Notebook on a nanobody against a Rickettsia PD-(D/E)XK nuclease superfamily protein

The target was a protein of the PD-(D/E)XK nuclease superfamily from an unclassified Rickettsia, and the stretch used may be only one domain of it. The superfamily includes many enzymes that cut DNA.

Target sequence: MLGLINTLASDYIIDSERETGSGRADIMLIPRAGKQDNAIIIEYKICKSPEELESVAREGLEQIAKKRYEAKIKEYSHVQKIIKISMAFCGKEVALEYQL

The site combined several surfaces. The target's first residues, M1 to N6, formed a loop with L2, L4 and I5 exposed. Beside it lay strands carrying I27, I42, Y44, I46, I85, M87 and F89, a largely greasy face with some aromatic character. Charge sat around it at R18, K92 and E93, and the chain's end added L96, Y98 and L100.

The binder was a nanobody of 116 residues. Both chains are numbered sequentially from their first residue, not by an antibody scheme.

Starting binder sequence: QVQLQESGGGLVQAGGSLRLSCAASGNTDNIIFMGWYRQAPGKEREFVAGIIVVAPDYADSVKGRFTISRDNAKNTVYLQMNSLKPEDTAVYYCAAVEFFGRGLYWGQGTQVTVSS

In silico complex, binder last:
Amino acid sequence: MLGLINTLASDYIIDSERETGSGRADIMLIPRAGKQDNAIIIEYKICKSPEELESVAREGLEQIAKKRYEAKIKEYSHVQKIIKISMAFCGKEVALEYQL
Amino acid sequence: QVQLQESGGGLVQAGGSLRLSCAASGNTDNIIFMGWYRQAPGKEREFVAGIIVVAPDYADSVKGRFTISRDNAKNTVYLQMNSLKPEDTAVYYCAAVEFFGRGLYWGQGTQVTVSS
Repeated sequence: MLGLINTLASDYIIDSERETGSGRADIMLIPRAGKQDNAIIIEYKICKSPEELESVAREGLEQIAKKRYEAKIKEYSHVQKIIKISMAFCGKEVALEYQL
Repeated sequence: QVQLQESGGGLVQAGGSLRLSCAASGNTDNIIFMGWYRQAPGKEREFVAGIIVVAPDYADSVKGRFTISRDNAKNTVYLQMNSLKPEDTAVYYCAAVEFFGRGLYWGQGTQVTVSS
């Protein structure tokens, strides 16, 4: 149980990057010491059609794995694990892929 | 299971403000997204604003005018809508995504009507 809805923004250093034109955004949540143990990397994208949902979500997870977010997070010695989440939205539908 | 209940819609003149609320109940511990979509007559439902874990995000058309916030103690998100325009007229739906679940949960919707 992750308890994400009860997570406080003040418990994290929030680092986000938006790629205008591509519809992709990256969010890195680095926990402050003594508040949370796990870092969370989120990539999400708004899709134009529902048939792209699963592939876009899977590509987002692969992009997280390729990017150098782990190097930044390793500077924080208290971080136990990195949770990776990819979300794709289209209209009223979503696809989610993750790596714990 | 997650249930979502919207409130706060209504009729307002252009330039005015409204505050929408969405209370989540049920098994809320694994919600990673809560936010708002809207649907005008004859149009597709579109994203308005959301909180992904703790980070807010906004559609370009509302950025600077709408503010999303969360009250963790009440499992409730709010949408403060300022400088309302007639084109903001729509049914506003609360949405949530559960981390291990089956995609989006939806509320019943609340009508917002902005008159000129």

At the start, CDR1 (around residues 29 to 34) lay on the target's first loop, CDR2 (around 52 to 57) on the strands, and CDR3 (around 97 to 104) near the target's end. The structures and the binding effects described here are all computed; they are plausible, but nothing was measured. The starting design was the first incumbent.

Trial 1 made two changes, V53->P in CDR2 and L104->I in CDR3. V53 had packed against target L29 and I42, and L104 against K92 and V94. The pair heavily underperformed the incumbent in silico, so the starting design stayed. No reliable pose came back, so there were no new contacts to read. Proline restricts the backbone, which may have disturbed CDR2, but the two changes were not separated.

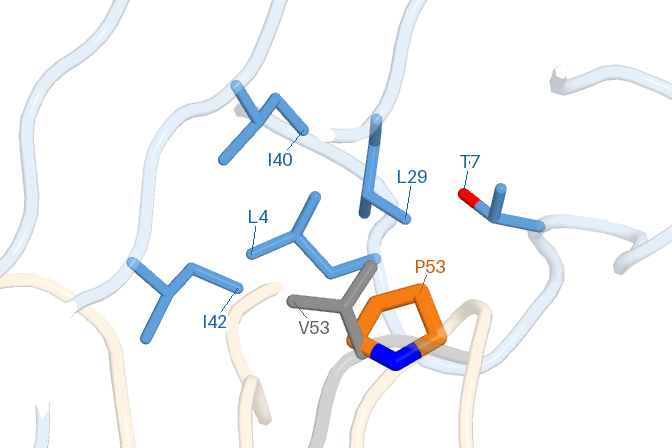
V53->P, with the variant laid onto the earlier design's pose, near target L4, T7, L29, I40 and I42; the old side chain is gray, the new one orange and the target's residues blue. Here and below, any dashes link polar atoms that lie close in one sampled model; only those that persist from model to model count as bonds in the text.

Trial 2 made three changes: I52->Y and A55->H in CDR2, and R102->K in CDR3. I52 had packed on target I27, I42 and Y44, A55 had touched only I27, and R102 had no lasting contact. The trio outperformed the incumbent in silico and was carried forward. Y52 now lay against Y44 and F89, while H55 hydrogen-bonded to S16 and Y44 and packed on R18 and I27. K102 made only a slight contact with V94. The whole pose also moved, and the binder's Y37 gained a hydrogen bond to the backbone of G91. Larger, more polar side chains probably suited this mixed part of the strands, though the gain belongs to the set.

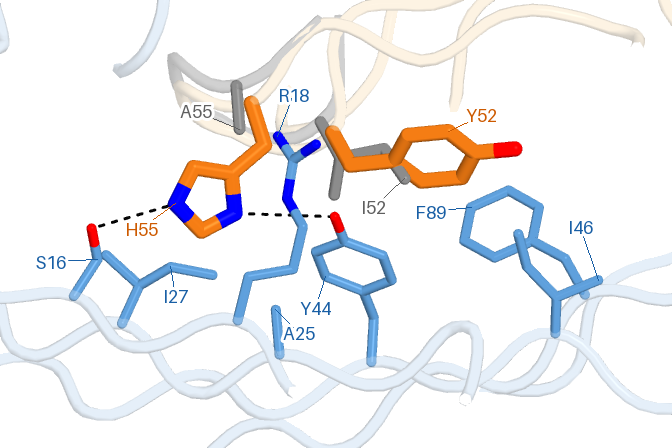
A55->H and I52->Y, with the old binder laid onto the new pose, near target S16, R18, A25, I27, Y44, I46 and F89.

Trial 3 made the changes D29->S in CDR1 and Y52->I in CDR2. D29 had shared backbone-to-backbone hydrogen bonds with target G3 and L4, and Y52 had packed on Y44 and F89. In silico the variant fell far short of the incumbent, which was kept. S29 only grazed M1 through L4, without the hydrogen bonds, whereas I52 still reached Y44 and F89. Losing those bonds may have hurt, but isoleucine also removed an aromatic ring, and the trial cannot divide the blame.

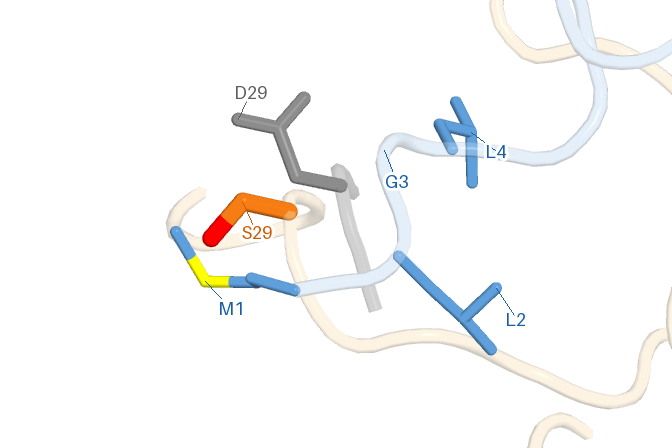
D29->S, near target M1, L2, G3 and L4.

Trial 4 made the changes I32->V in CDR1 and F100->M in CDR3. I32 had packed on target L4 and M87; F100 had packed on Y98 and L100, with a hydrogen bond from its backbone to Y98. Together they outperformed the incumbent in silico and became part of it. V32 kept both of its neighbors, while M100 kept only the packing on Y98. Y52 also gained I46. A slightly smaller greasy residue evidently could fill position 32, but the contacts at position 100 shrank, so they do not explain the gain.

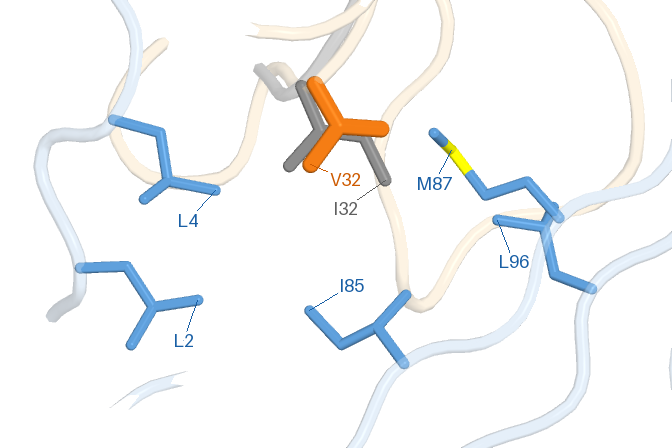
I32->V, near target L2, L4, I85, M87 and L96.

Trial 5 made one change, P56->Y in CDR2. The backbone of P56 had hydrogen-bonded to target R18. The result was level with the incumbent in silico, and the incumbent was left unchanged. Y56 made the same backbone hydrogen bond. Since that bond does not depend on the side chain, the swap likely had little to alter.

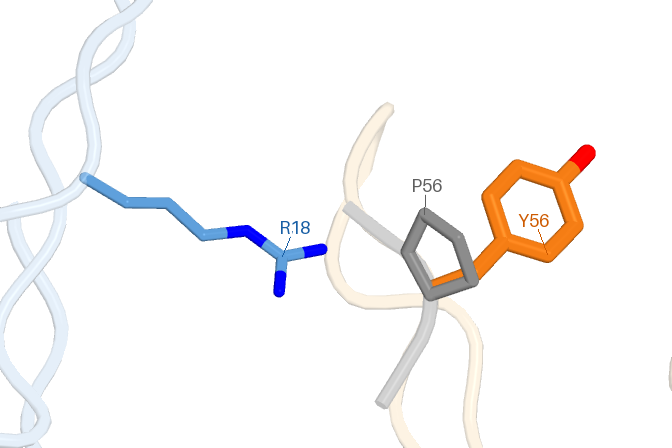
P56->Y, near target R18.

Trial 6 made three changes: I31->V and F33->Y in CDR1, and F99->L in CDR3. I31 had packed on target I5, F33 on F89, and F99 on L2, I85, Y98 and L100. The variant underperformed in silico, and the incumbent stood. V31 had no lasting contact, Y33 still met F89, and L99 held only I85. The smaller side chains at 31 and 99 probably left greasy surface uncovered, though their shares are unknown.

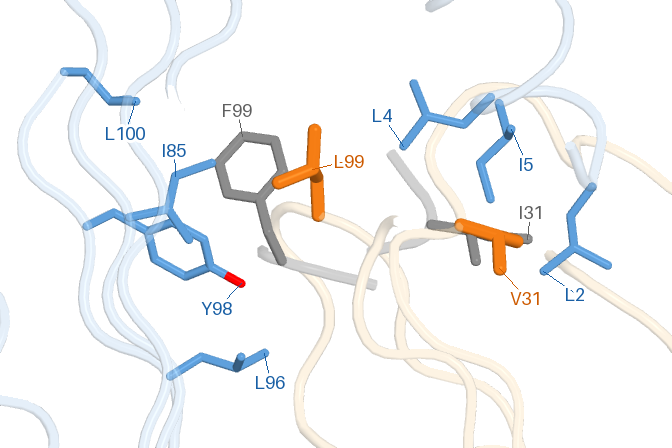
F99->L and I31->V, near target L2, L4, I5, I85, L96, Y98 and L100.

Trial 7 made the changes N30->E in CDR1 and Y52->F in CDR2. N30 had only brushed target M1 and L2, while Y52 had packed on Y44, I46 and F89. The pair underperformed by a wide margin in silico and was dropped. E30 packed on M1, and F52 kept Y44 and F89 but lost I46. The binder's H55 also lost its hydrogen bond to Y44. Phenylalanine lacks tyrosine's polar hydroxyl, which may have mattered, but the added negative charge at 30 is an equally open explanation.

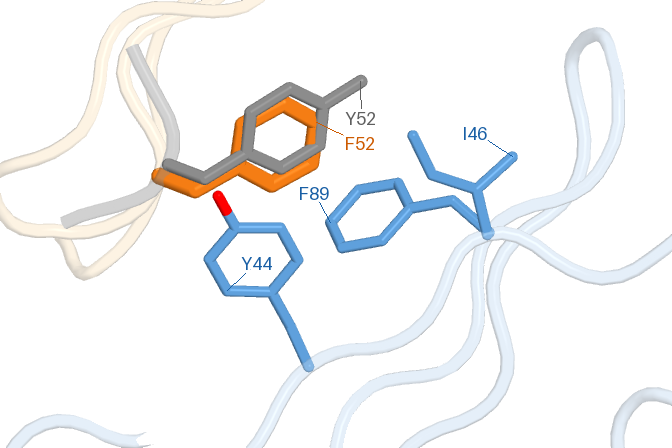
Y52->F, near target Y44, I46 and F89.

Trial 8 made the changes D29->N in CDR1 and Y52->K in CDR2. D29 had packed on target M1 and shared a backbone-to-backbone hydrogen bond with G3; Y52 again had Y44, I46 and F89. This version greatly underperformed the incumbent in silico, and the incumbent remained. No trustworthy pose was produced. A charged, non-aromatic lysine is a plausible poor match for that greasy and aromatic patch, but D29->N was changed at the same time.

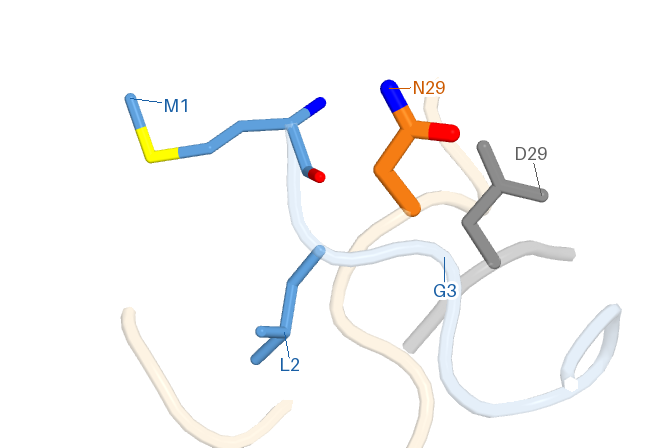
D29->N, near target M1, L2 and G3.

Trial 9 returned to CDR2 with a single change, P56->N. As before, the backbone of P56 hydrogen-bonded to target R18. In silico the variant neither outperformed nor underperformed, and the incumbent was retained. N56 preserved the backbone bond, which again suggests that the side chain here counted for little.

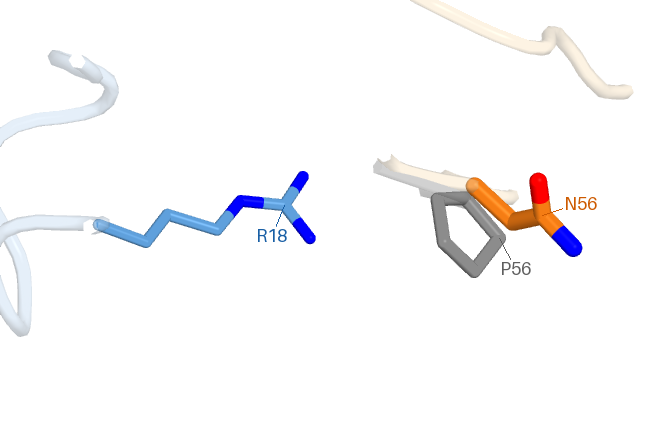
P56->N, near target R18.

Trial 10 made one change, G101->S in CDR3. G101 had no lasting contact with the target. Serine outperformed glycine in silico, and S101 joined the incumbent. S101 did not touch the target either, but the neighboring K102 now packed on L96 and Y98. Serine is less flexible than glycine, so it may have steadied the loop; the effect appears indirect.

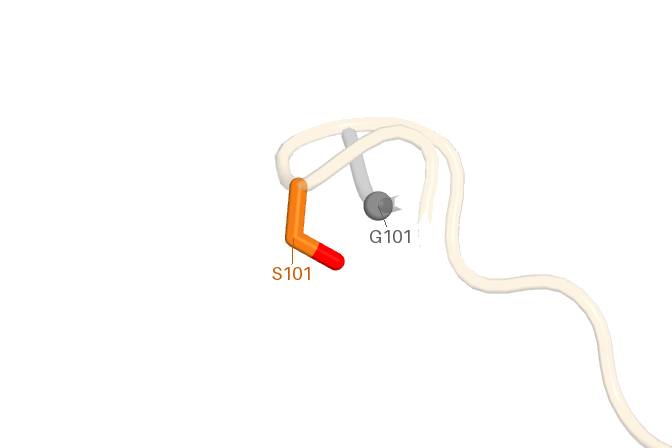
G101->S, with no target residue close enough to be drawn.

Trial 11 made the changes G103->L and L104->F, both in CDR3. G103 had no lasting target contact, and L104 packed on V94. The two outperformed the incumbent in silico and were carried forward together. L103 still had no lasting contact, while F104 reached F89, K92, E93 and V94. The larger aromatic ring probably covered more of this edge, although any contribution from L103 was not isolated.

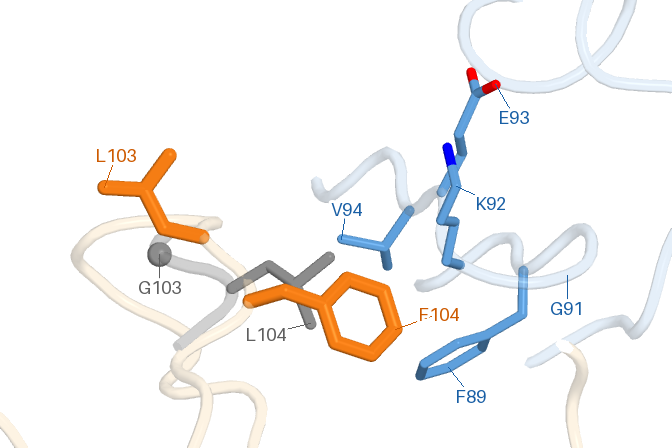
L104->F and G103->L, near target F89, G91, K92, E93 and V94.

Trial 12 made three changes: D29->L and V32->I in CDR1, and F104->L in CDR3. D29 had packed on target M1 and bonded through its backbone to G3, V32 had packed on M87, and F104 had covered F89, K92, E93 and V94. The variant underperformed in silico, leaving the incumbent in place. L29 kept the backbone bond but not M1, I32 kept M87, and L104 held only K92. The shorter reach of leucine at 104 is a likely contributor, not a proven one.

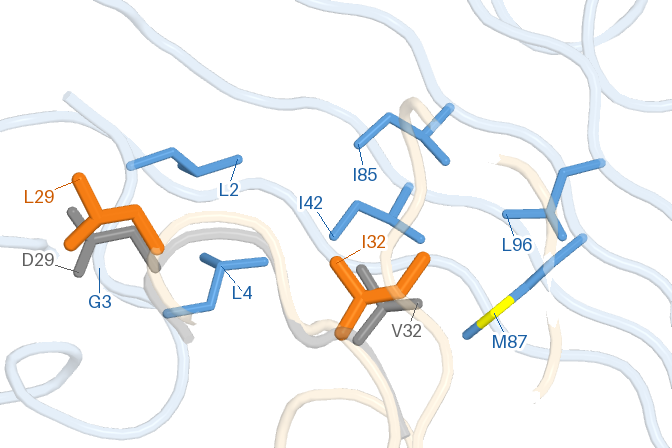
V32->I and D29->L, near target L2, G3, L4, I42, I85, M87 and L96.

Trial 13 made three changes: N30->A in CDR1, and V97->F and E98->S in CDR3. N30 had lightly touched target M1, L2 and L4, V97 had packed on V94, and E98 had grazed L96. In silico the trio underperformed severely, and none of it was kept. A30 touched only L2, F97 still packed on V94, and S98 had no lasting contact. Elsewhere F99 lost L100, M100 lost Y98, and K102 lost its hydrogen bond to the backbone of L96. A bulky ring at 97 may have crowded CDR3, but that is only a guess.

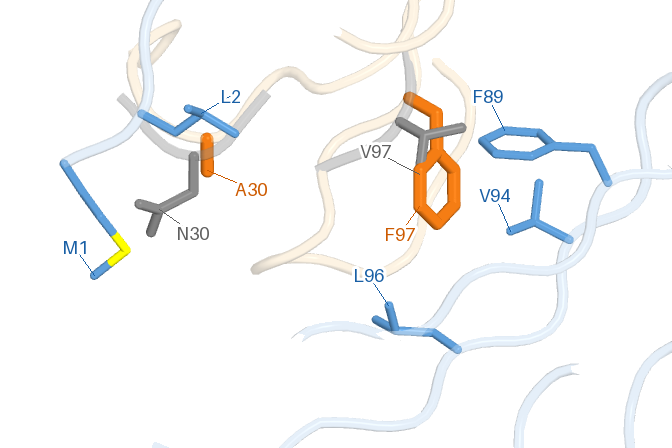
V97->F and N30->A, near target M1, L2, F89, V94 and L96.

Trial 14 made three CDR1 changes, D29->F, N30->S and F33->L. D29 had its M1 packing and backbone bond to target G3, N30 its light touches on the first loop, and F33 its packing on F89. The result was a large underperformance in silico, and the incumbent was kept. F29 and S30 had no lasting contact, though L33 still met F89. The pose shifted, and Y37 lost G91. The loss of CDR1's hold on the first loop fits the outcome, without singling out one change.

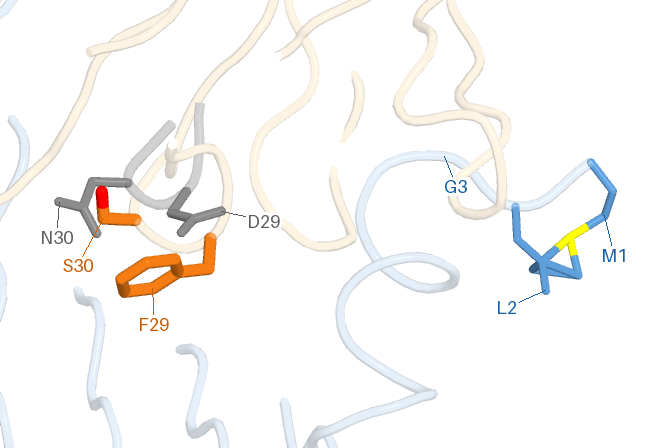
D29->F and N30->S, near target M1, L2 and G3.

Trial 15 made three changes: M34->W in CDR1, and K102->F and F104->N in CDR3. M34 had packed on target I5; K102 had packed on L96 and Y98 and hydrogen-bonded to the backbone of L96; F104 had its four neighbors from F89 to V94. The variant underperformed by far in silico and was set aside. No dependable pose emerged, so the contacts could not show which change did the harm.

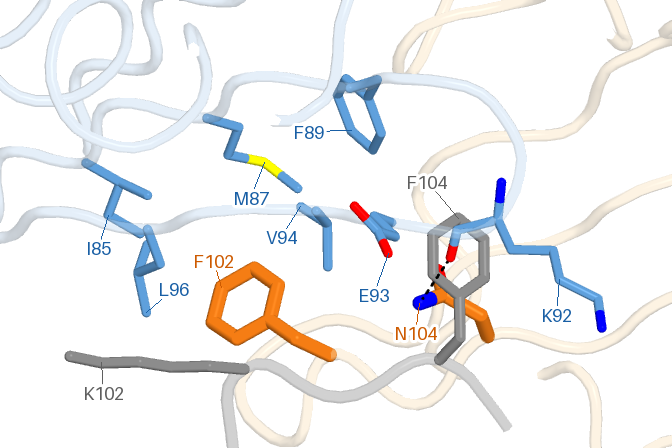
K102->F and F104->N, near target I85, M87, F89, K92, E93, V94 and L96.

Trial 16 made the changes I31->F in CDR1 and F104->N in CDR3. I31 had packed on target I5, and F104 on F89, K92, E93 and V94. Again the incumbent was not displaced: the pair strongly underperformed in silico. F31 had no lasting contact, and N104 hydrogen-bonded to K92 and packed on it but lost the other three. One polar contact probably did not replace the wider cover of an aromatic ring, though I31->F may share the blame.

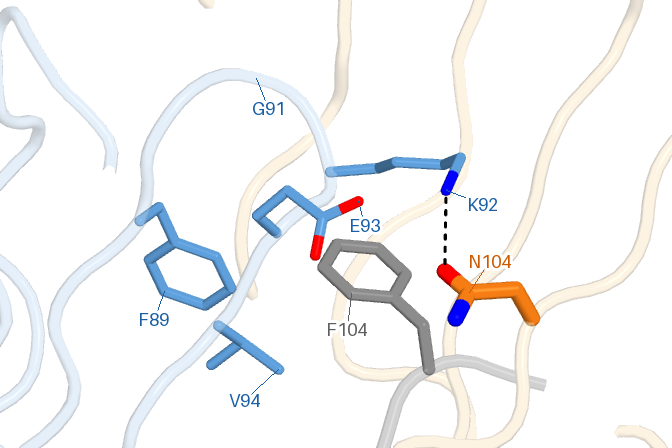
F104->N, near target F89, G91, K92, E93 and V94.

The incumbent at the close was therefore the design from trial 11, which outperformed the starting binder by a large margin in silico. It differed from the start by I32->V, I52->Y, A55->H, F100->M, G101->S, R102->K, G103->L and L104->F.

Final binder sequence: QVQLQESGGGLVQAGGSLRLSCAASGNTDNIVFMGWYRQAPGKEREFVAGIYVVHPDYADSVKGRFTISRDNAKNTVYLQMNSLKPEDTAVYYCAAVEFMSKLFYWGQGTQVTVSS

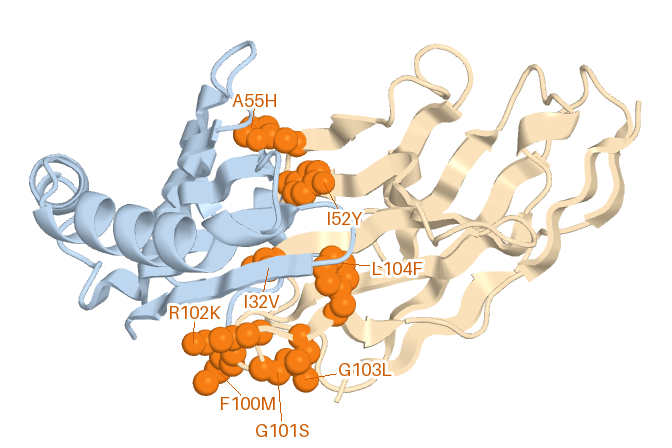
The whole final complex, with the target pale blue, the binder pale orange and the side chains that differ from the start shown as orange spheres.

Taken together, the predictions favored a binder that met this target on three fronts. On the strands, they favored tyrosine at 52, beside target Y44, I46 and F89; isoleucine, phenylalanine and lysine all came in losing combinations, each alongside a change at 29 or 30. Histidine at 55, able to hydrogen-bond to S16 and Y44, arrived in a winning set but was never tested alone. Position 56 tolerated proline, tyrosine or asparagine, as its bond to R18 came from the backbone.

On the first loop, the predictions favored keeping D29 and N30, since every variant carrying a change there lost, though always with other changes and without a clear reason in the contacts. Isoleucine at 31 suited I5; both valine and phenylalanine lost that contact. Valine at 32 was adequate against M87, and F33 was best left alone, although its replacements still touched F89.

Toward the target's end, a broad aromatic residue was favored at 104, over F89, K92, E93 and V94, where leucine and asparagine covered less. F99 spanned several greasy residues, and K102 added a bond to the backbone of L96. Serine at 101 was the one gain seen from a single change, and it came without touching the target, a reminder that loop residues can matter indirectly. The predictions gave reason to avoid proline at 53, shrinking F99, and polar replacements at 104, with the caution that each was tested only in company.